The surface this antibody covers is mostly helical, with exposed aromatic and aliphatic side chains bordered by basic ones and a short loop at one edge. It belongs to a bacterial cytoplasmic protein, or possibly one domain of it.

Target: MAKIGENVSALIDKTVDFMASSQAFREYLNKTPPRNVVPTEIPQENAQLYLQRLAYYRQLYRPQQEEK

Starting antibody Fv: VH: EVQLVQSGAEVKKPGSSVKVSCKASGYTFTDYLINWVRQAPGQGLEWMGEIVIEKDRAFYAQKFQGRVTITADKSTSTAYMELSSLRSEDTAVYYCARRTVDDYGISAMDYWGQGTTVTVSS VL: DIQMTQSPSSLSASVGDRVTITCRISENIYKYLAWYQQKPGKAPKLLIYAADNLEDGVPSRFSGSGSGTDFTLTISSLQPEDFATYYCQHQVGHLATFGQGTKLEIK

This is the structural model for those sequences.
């Protein structure tokens, strides 16, 4: 019970990572157009983390040469 | 009628390689992904990797990185999985499975091959 | 990596029983979880996708529920053909993880 606050914060960060990975992969598969809109499920305080992780996964799937 | 038909059983010696084929029919091969999953006797399912057919790009589970190669031939609608440096613990049934991914990221392995038994023994 | 733990690892039940199998995941994966059934000597078969959607052709006695980290597969009235091993599975981006399986046996 005493762990709820700390574990929730870590869980939210990993959920942001999951959603960013999913978006980047769907872009890579041409299932969705590229989007920089932060999903409404993500709290405002984590919006920048989402965008940073999205950029990370976009690079993972499409190396720098392909993006330019 | 979606079908995935795999190559026949193999008996291999330690240190050798095996290449299993998975021929797809009944759908547009390049629109989907093919995953490879194995199951040792009495054990659970273990994901090995996948190939994005349209992109000719494979991804591997960390455990198999460097030993597994996943490829596809679009002209024959056939995927392949090659596992090298075989050991006795690689004795398993190897499955190919088609993966769907929808616009919202929902994903499942909706059709599976019949499995290919690979036995590694000295 | 995502940790997936099924409970129980095995169970015995009688025809007609209500059976519940759980899958606990170390990450919040929303509803992106699938359930598979595997009979001996056969390939796995998809039962449930997106946590609670029944795959076409699967009997309505099967249902899924949950979101986040805790998911449940329920068989409302067990039939002889339901004795099998059940797996939960999550796949995000290019990576996939299976639970360790739950073997359902005749009591």
């Amino acid at each position: 019970m005493a762990k709820i606050g700390e574990n929730v914060s870590a869980l939210i960060d990993k959920t942001v990572d999951f959603m960013a990975s999913s978006q980047a992969f769907r872009e890579y598969l041409n299932k969705t157009p590229p989007r920089n809109v932060v999903p409404t499920e993500i709290p405002q305080e984590n919006a920048q983390l989402y965008l940073q992780r999205l950029a990370y996964y976009r690079q993972l799937y499409r190396p720098q040469q392909e993006e330019k | 009628e979606v079908q995935l038909v795999q190559s026949g059983a193999e008996v291999k010696k330690p240190g050798s390689s095996v290449k299993v084929s998975c021929k797809a029919s009944g759908y547009t091969f390049t629109d989907y992904l093919i995953n490879w999953v194995r199951q040792a006797p009495g054990q659970g399912l273990e994901w090995m990797g996948e190939i994005v057919i349209e992109k000719d790009r494979a991804f591997y589970a960390q455990k198999f990185q460097g030993r597994v190669t996943i490829t596809a031939d679009k002209s024959t609608s056939t995927a392949y999985m090659e596992l090298s440096s075989l050991r006795s613990e690689d004795t398993a049934v190897y499955y190919c499975a088609r993966r769907t991914v929808d616009d919202y990221g929902i994903s499942a392995m909706d059709y599976w091959g019949q499995g290919t038994t690979v036995t590694v023994s000295s | 990596d995502i940790q997936m733990t099924q409970s129980p690892s095995s169970l015995s039940a009688s025809v007609g029983d209500r059976v519940t199998i759980t899958c606990r995941i170390s990450e919040n994966i929303y509803k992106y979880l699938a359930w598979y059934q595997q009979k001996p000597g056969k390939a796995p078969k998809l039962l449930i996708y997106a946590a609670d959607n029944l795959e076409d052709g699967v009997p309505s006695r099967f249902s899924g529920s949950g979101s986040g980290t805790d998911f449940t597969l329920t068989i409302s009235s067990l039939q002889p053909e339901d004795f099998a091993t059940y797996y939960c599975q999550h796949q995000v981006g290019h990576l996939a993880t299976f639970g360790q399986g739950t073997k359902l046996e005749i009591k």

Numbering is sequential along each chain. All structures and outcomes are computed, with effects judged by comparing predicted interfaces and nothing measured.

At the start, the light chain lies over target K14, T15, F18 and M19, the heavy chain covers R26, Y28, L29 and L60, and both reach F25 and Y61. Each mutant is built on the best design so far, the incumbent, and compared with it.

The first mutant, heavy-chain K55→S, has reduced predicted binding. The lysine, in CDR-H2, lies against target Y28 and hydrogen-bonds to its backbone. Serine is probably too short to do either, and the antibody can no longer be placed with confidence.

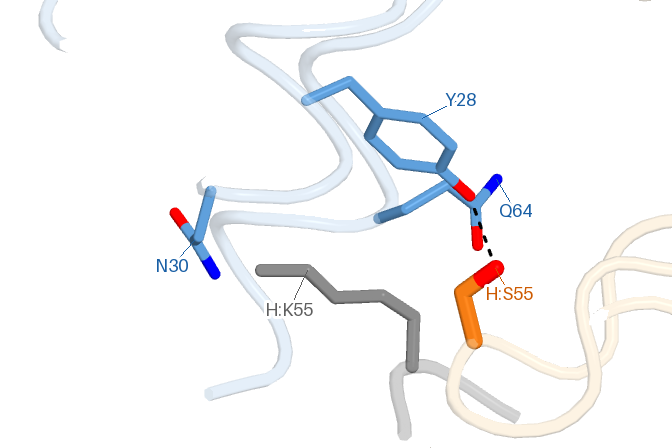
Heavy-chain K55→S near target Y28, N30 and Q64, with the old side chain gray, the new one orange and target residues blue. The close-ups each come from a single predicted structure, whose polar contacts are dashed; the text goes by what most predictions agree on, which may be fewer bonds.

Pairing heavy-chain E50→L with light-chain G93→I reduces predicted binding. The CDR-H2 glutamate only grazes target F25, and leucine finds no lasting contact. In CDR-L3, isoleucine packs against target S21 and F25, which glycine merely brushes. Light-chain Y30 gains target F18, while heavy-chain L33 loses F25. Either substitution could be responsible for the setback.

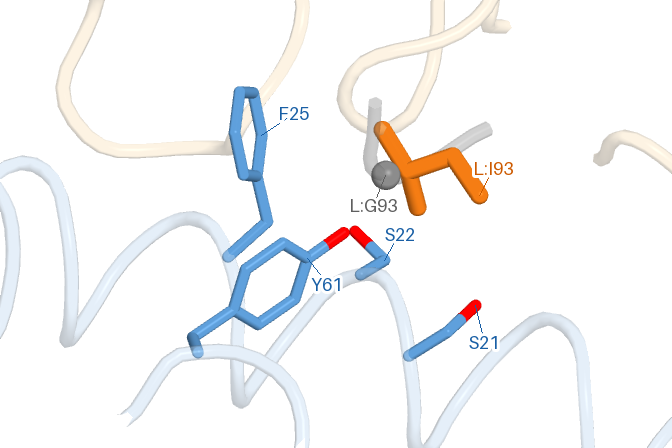
Light-chain G93→I with target S21, S22, F25 and Y61.

With light-chain G93→T alone, predicted binding is improved. Threonine also rests against target S21 and F25, with the same changes at light-chain Y30 and heavy-chain L33. A small branched side chain seems to fill space that glycine leaves empty. Given such similar contacts, the previous mutant may have suffered from losing heavy-chain E50 or from isoleucine's extra bulk. This mutant becomes the incumbent.

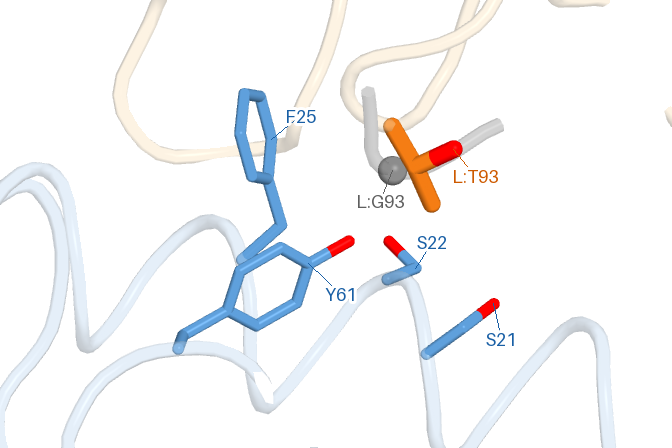
Light-chain G93→T with target S21, S22, F25 and Y61.

Next door, light-chain V92→I improves predicted binding. Valine already packs against target F18, and isoleucine keeps that contact while extending to S22, one helical turn along. The extra carbon probably tightens the fit without changing the side chain's branched, nonpolar character. I92 joins T93 in the incumbent.

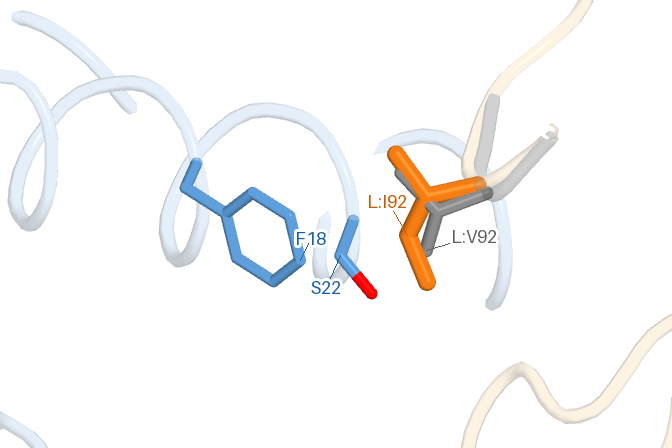
Light-chain V92→I beside target F18 and S22.

Heavy-chain V101→R sharply reduces predicted binding. In the incumbent, this CDR-H3 valine sits against target L29 and makes a backbone hydrogen bond to K31. With arginine, no reliable pose emerges. A long, positively charged side chain is plausibly a poor match for a leucine flanked by the target's own R26 and K31.

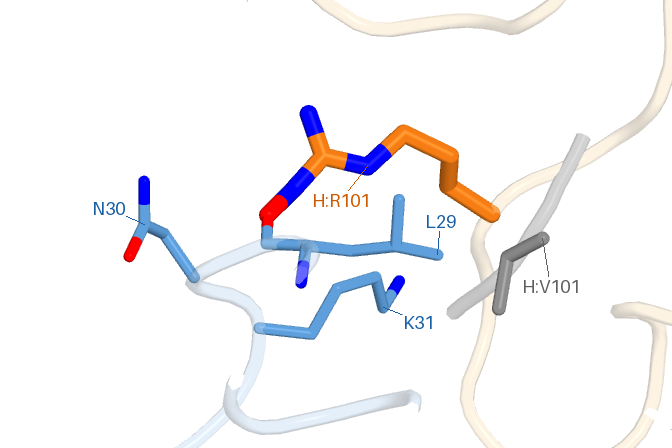
Heavy-chain V101→R near target L29, N30 and K31.

Predicted binding is greatly reduced by light-chain Y30→L together with light-chain H90→N. The CDR-L1 tyrosine covers target F18 and M19, whereas leucine contacts T15 and M19. The CDR-L3 histidine also packs against F18, and asparagine has no stable partner. Light-chain Y32 loses F18 too, although light-chain I2 picks it up. Dismantling the ring contacts around F18 is the likely cost, but the two substitutions cannot be separated.

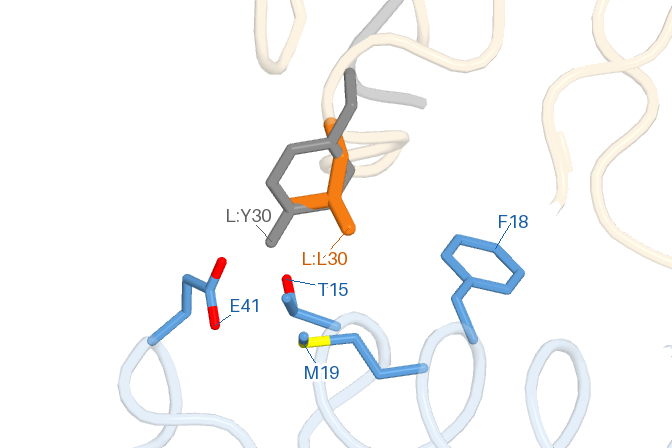
Light-chain Y30→L with target T15, F18, M19 and E41.

Light-chain Y32→F leaves predicted binding essentially unchanged. Either ring packs against target F18 from this CDR-L1 position, suggesting that the hydroxyl contributes little. The incumbent keeps its tyrosine.

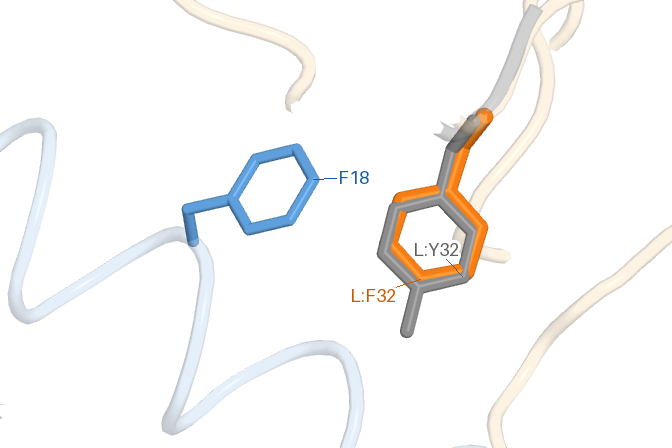
Light-chain Y32→F beside target F18.

For light-chain I29→L, predicted binding is much reduced. Isoleucine in this CDR-L1 position touches target F18, but leucine does not hold the contact. Light-chain H90 also loses F18, while light-chain T93 gains some packing against F25. Since the two side chains are isomers, shape is the likely issue: moving the branch point may disturb how the loops fit around F18.

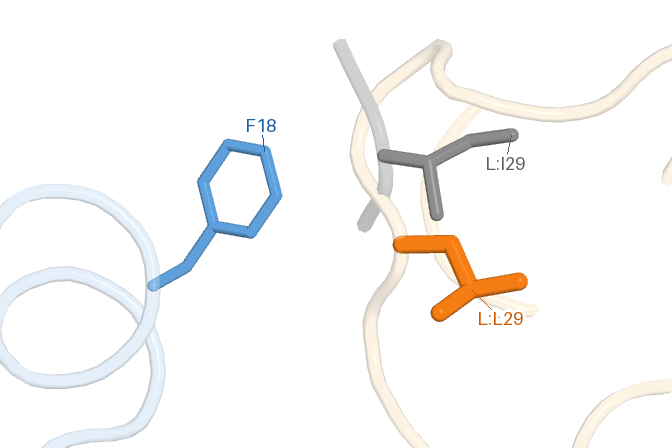
Light-chain I29→L beside target F18.

Light-chain I29→N also brings a large reduction in predicted binding. Asparagine only skims target F18, and again light-chain H90 loses that ring as T93 gains on F25. Both replacements, one nonpolar and one polar, lack isoleucine's branch next to the backbone, which supports the idea that its shape matters.

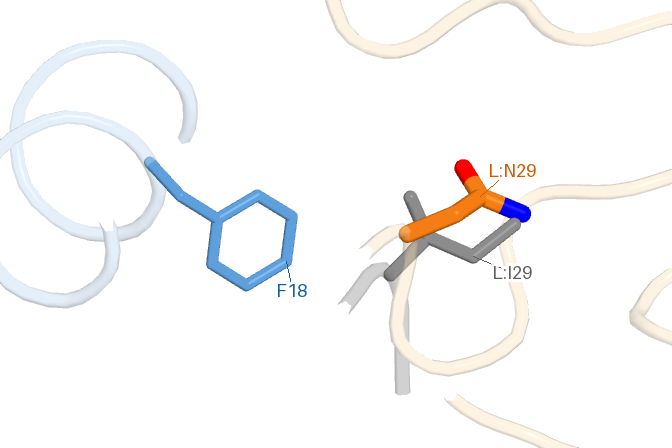
Light-chain I29→N beside target F18.

The mutant combining heavy-chain K55→R and light-chain I92→Y shows strongly reduced predicted binding. Arginine preserves lysine's contacts with target Y28 and adds a hydrogen bond to N30, but brings its positive charge close to target R62. Tyrosine keeps F18 and gives up S22. Light-chain E27 and I29 lose packing against K14 and F18 respectively, and heavy-chain V101 loses its bond to K31. Charge repulsion, an oversized ring or both could outweigh the new hydrogen bond.

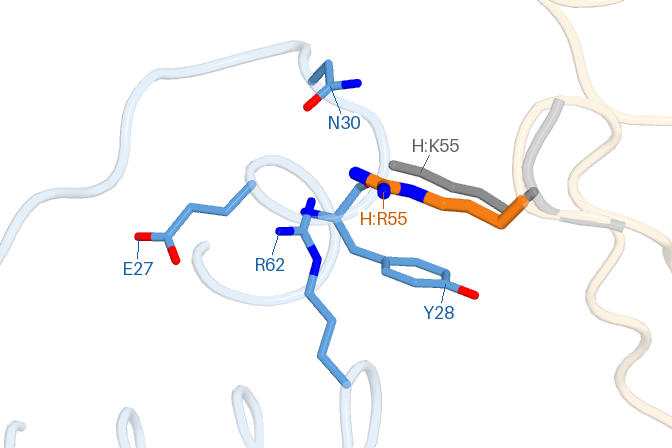
Heavy-chain K55→R with target E27, Y28, N30 and R62.

With heavy-chain R57→V, predicted binding is severely reduced. This CDR-H2 arginine lies along target Y28 and hydrogen-bonds to the backbone of L60 and Y61, bridging two separate stretches of the target. Valine has neither the reach nor the side-chain donors for that, and the modelled pose becomes uncertain.

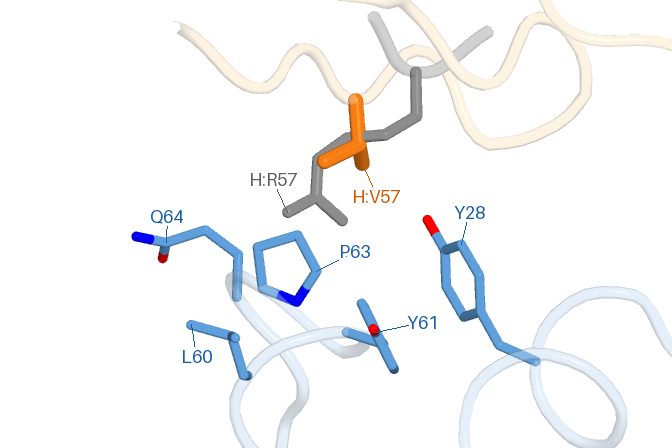
Heavy-chain R57→V near target Y28, L60, Y61, P63 and Q64.

Together, heavy-chain V101→Y and light-chain I92→F reduce predicted binding by a wide margin. Tyrosine retains valine's contacts with target L29 and K31 and adds F25 and R26. Phenylalanine keeps F18 and S22, and the only loss is between light-chain Y30 and target M19. The contacts do not explain so large a drop. The rings may crowd sites suited to smaller side chains, but neither is tested alone.

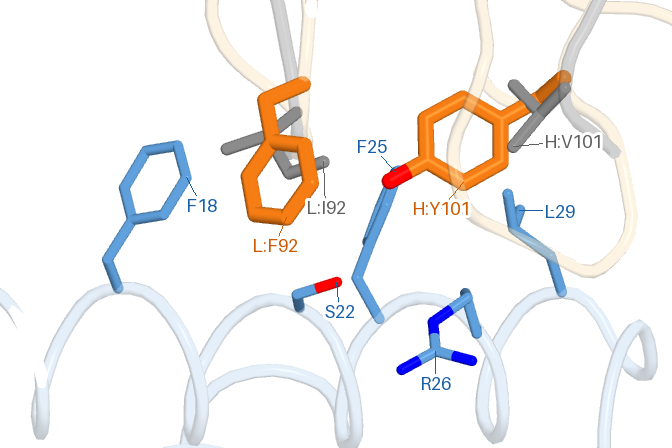
Heavy-chain V101→Y and light-chain I92→F with target F18, S22, F25, R26 and L29.

Heavy-chain R57→E leaves predicted binding heavily reduced, with no dependable placement of the antibody. Glutamate is longer than valine, but it cannot donate hydrogen bonds to the backbone carbonyls of target L60 and Y61. Both results suggest that this site needs arginine's combination of length and donor groups.

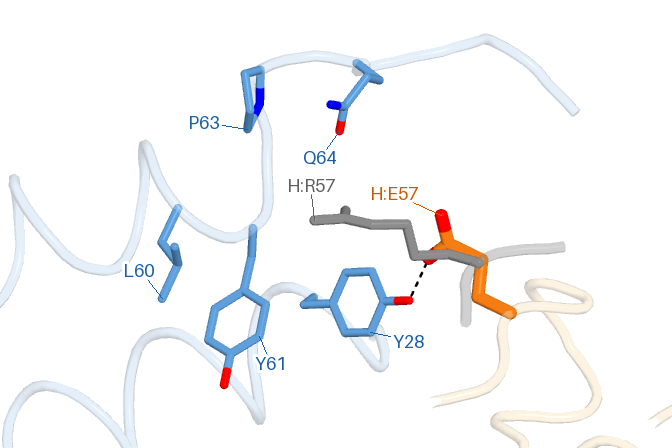
Heavy-chain R57→E near target Y28, L60, Y61, P63 and Q64.

Making heavy-chain R99→N and D102→E together reduces predicted binding. Both CDR-H3 residues are marginal contacts, the arginine with target F25 and the aspartate with R26 and K31. Asparagine makes no persistent contact, and glutamate only brushes R26. Yet the pose shifts: heavy-chain L33 and V52 lose target L29 and F59 loses Y28, while V52 and Y104 move onto F25 and K55 onto L29. One or both original residues may help set the loop's shape.

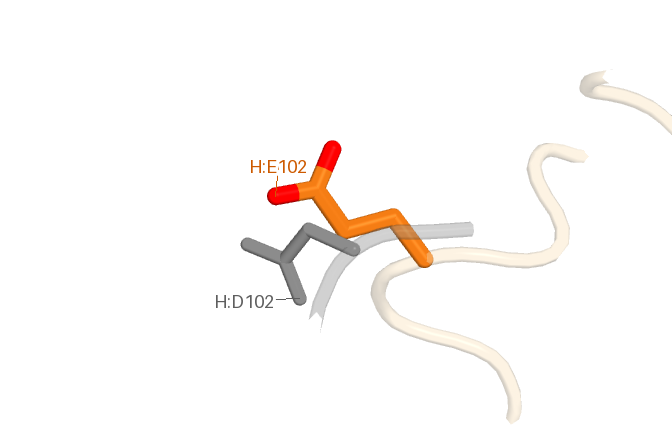
Heavy-chain D102→E, with no target residue near enough to be drawn.

Heavy-chain T100→Y with D103→E gives improved predicted binding. Neither threonine nor tyrosine at position 100 has a steady hold on the target, and glutamate keeps aspartate's backbone hydrogen bond to target R26, so the contacts leave the gain unexplained. The CDR-H3 loop may be better supported, or the longer acid better placed near the target's positive charges. Credit belongs to the pair, and both enter the incumbent.

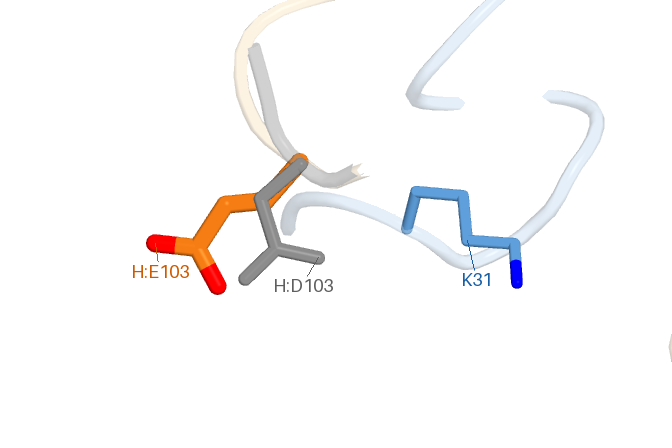
Heavy-chain D103→E with target K31.

Predicted binding is drastically reduced for heavy-chain D102→W. Where aspartate just grazes target R26 and K31, the tryptophan residue makes a backbone hydrogen bond to R26. Heavy-chain D31 and Y100 also reach K31, and L33 regains F25. However, heavy-chain K55 loses its hydrogen bond to target Y28, R57 its packing on that ring, and V101 its bond to K31. The bulky indole seems to buy new contacts at the expense of more valuable ones.

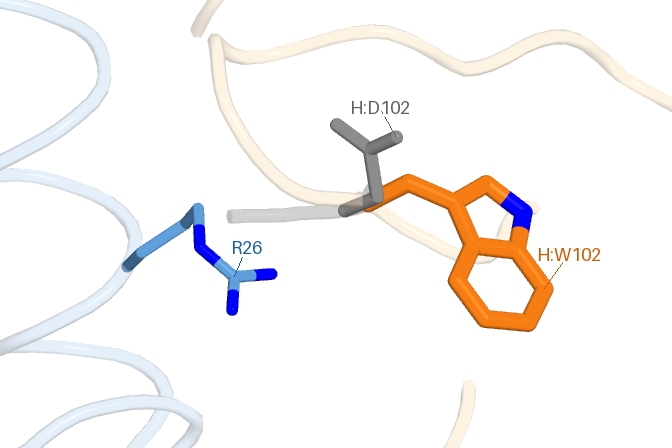
Heavy-chain D102→W with target R26, the old binder superimposed on the new pose.

Heavy-chain F59→R yields about the same predicted binding. The CDR-H2 phenylalanine packs against target Y28 and Y61, whereas arginine keeps Y61 and hydrogen-bonds to Y28. Meanwhile heavy-chain R57 loses its contacts with Y28, L60 and Y61. The new arginine may partly take over from its neighbor, so those particular bonds appear replaceable. The incumbent retains F59.

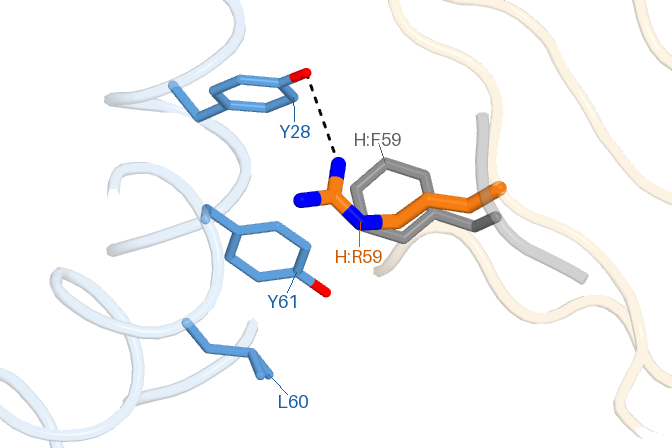
Heavy-chain F59→R with target Y28, L60 and Y61.

The best design overall carries light-chain V92→I and G93→T with heavy-chain T100→Y and D103→E. Its predicted binding is greatly improved over the start, though confidence in the modelled interface is only moderate.

Final antibody Fv: VH: EVQLVQSGAEVKKPGSSVKVSCKASGYTFTDYLINWVRQAPGQGLEWMGEIVIEKDRAFYAQKFQGRVTITADKSTSTAYMELSSLRSEDTAVYYCARRYVDEYGISAMDYWGQGTTVTVSS VL: DIQMTQSPSSLSASVGDRVTITCRISENIYKYLAWYQQKPGKAPKLLIYAADNLEDGVPSRFSGSGSGTDFTLTISSLQPEDFATYYCQHQITHLATFGQGTKLEIK

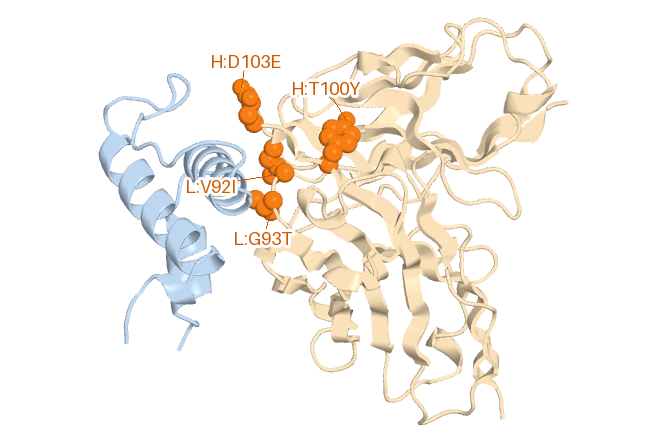
The final complex, with the target pale blue, the antibody pale orange and side chains that differ from the start as orange spheres.

Against this target, the predictions favor a close enclosure of F18 by the light chain: isoleucine at 29, the rings of Y30 and H90, and either tyrosine or phenylalanine at 32. Modest branched side chains at light-chain 92 and 93 extend the packing to target S21, S22 and F25. Light-chain H94, bonded to target Y61, and E27, salt-bridged to K14, persist but are untested.

On the heavy chain, the predictions favor long hydrogen-bond donors, K55 and R57, around target Y28 and the L60–Y61 backbone, with phenylalanine or arginine at 59. They also favor compact V101 against target L29, and R99 and D102 left in place alongside the Y100–E103 pair. They argue against shortening heavy-chain K55 or R57, making position 57 acidic, putting arginine at 101 or tryptophan at 102, and reshaping light-chain I29. Aromatics at light-chain 92 and heavy-chain 101 are suspect, though seen only in combinations. Small additions that preserve the existing fit are a better bet here than bulk that merely adds contacts.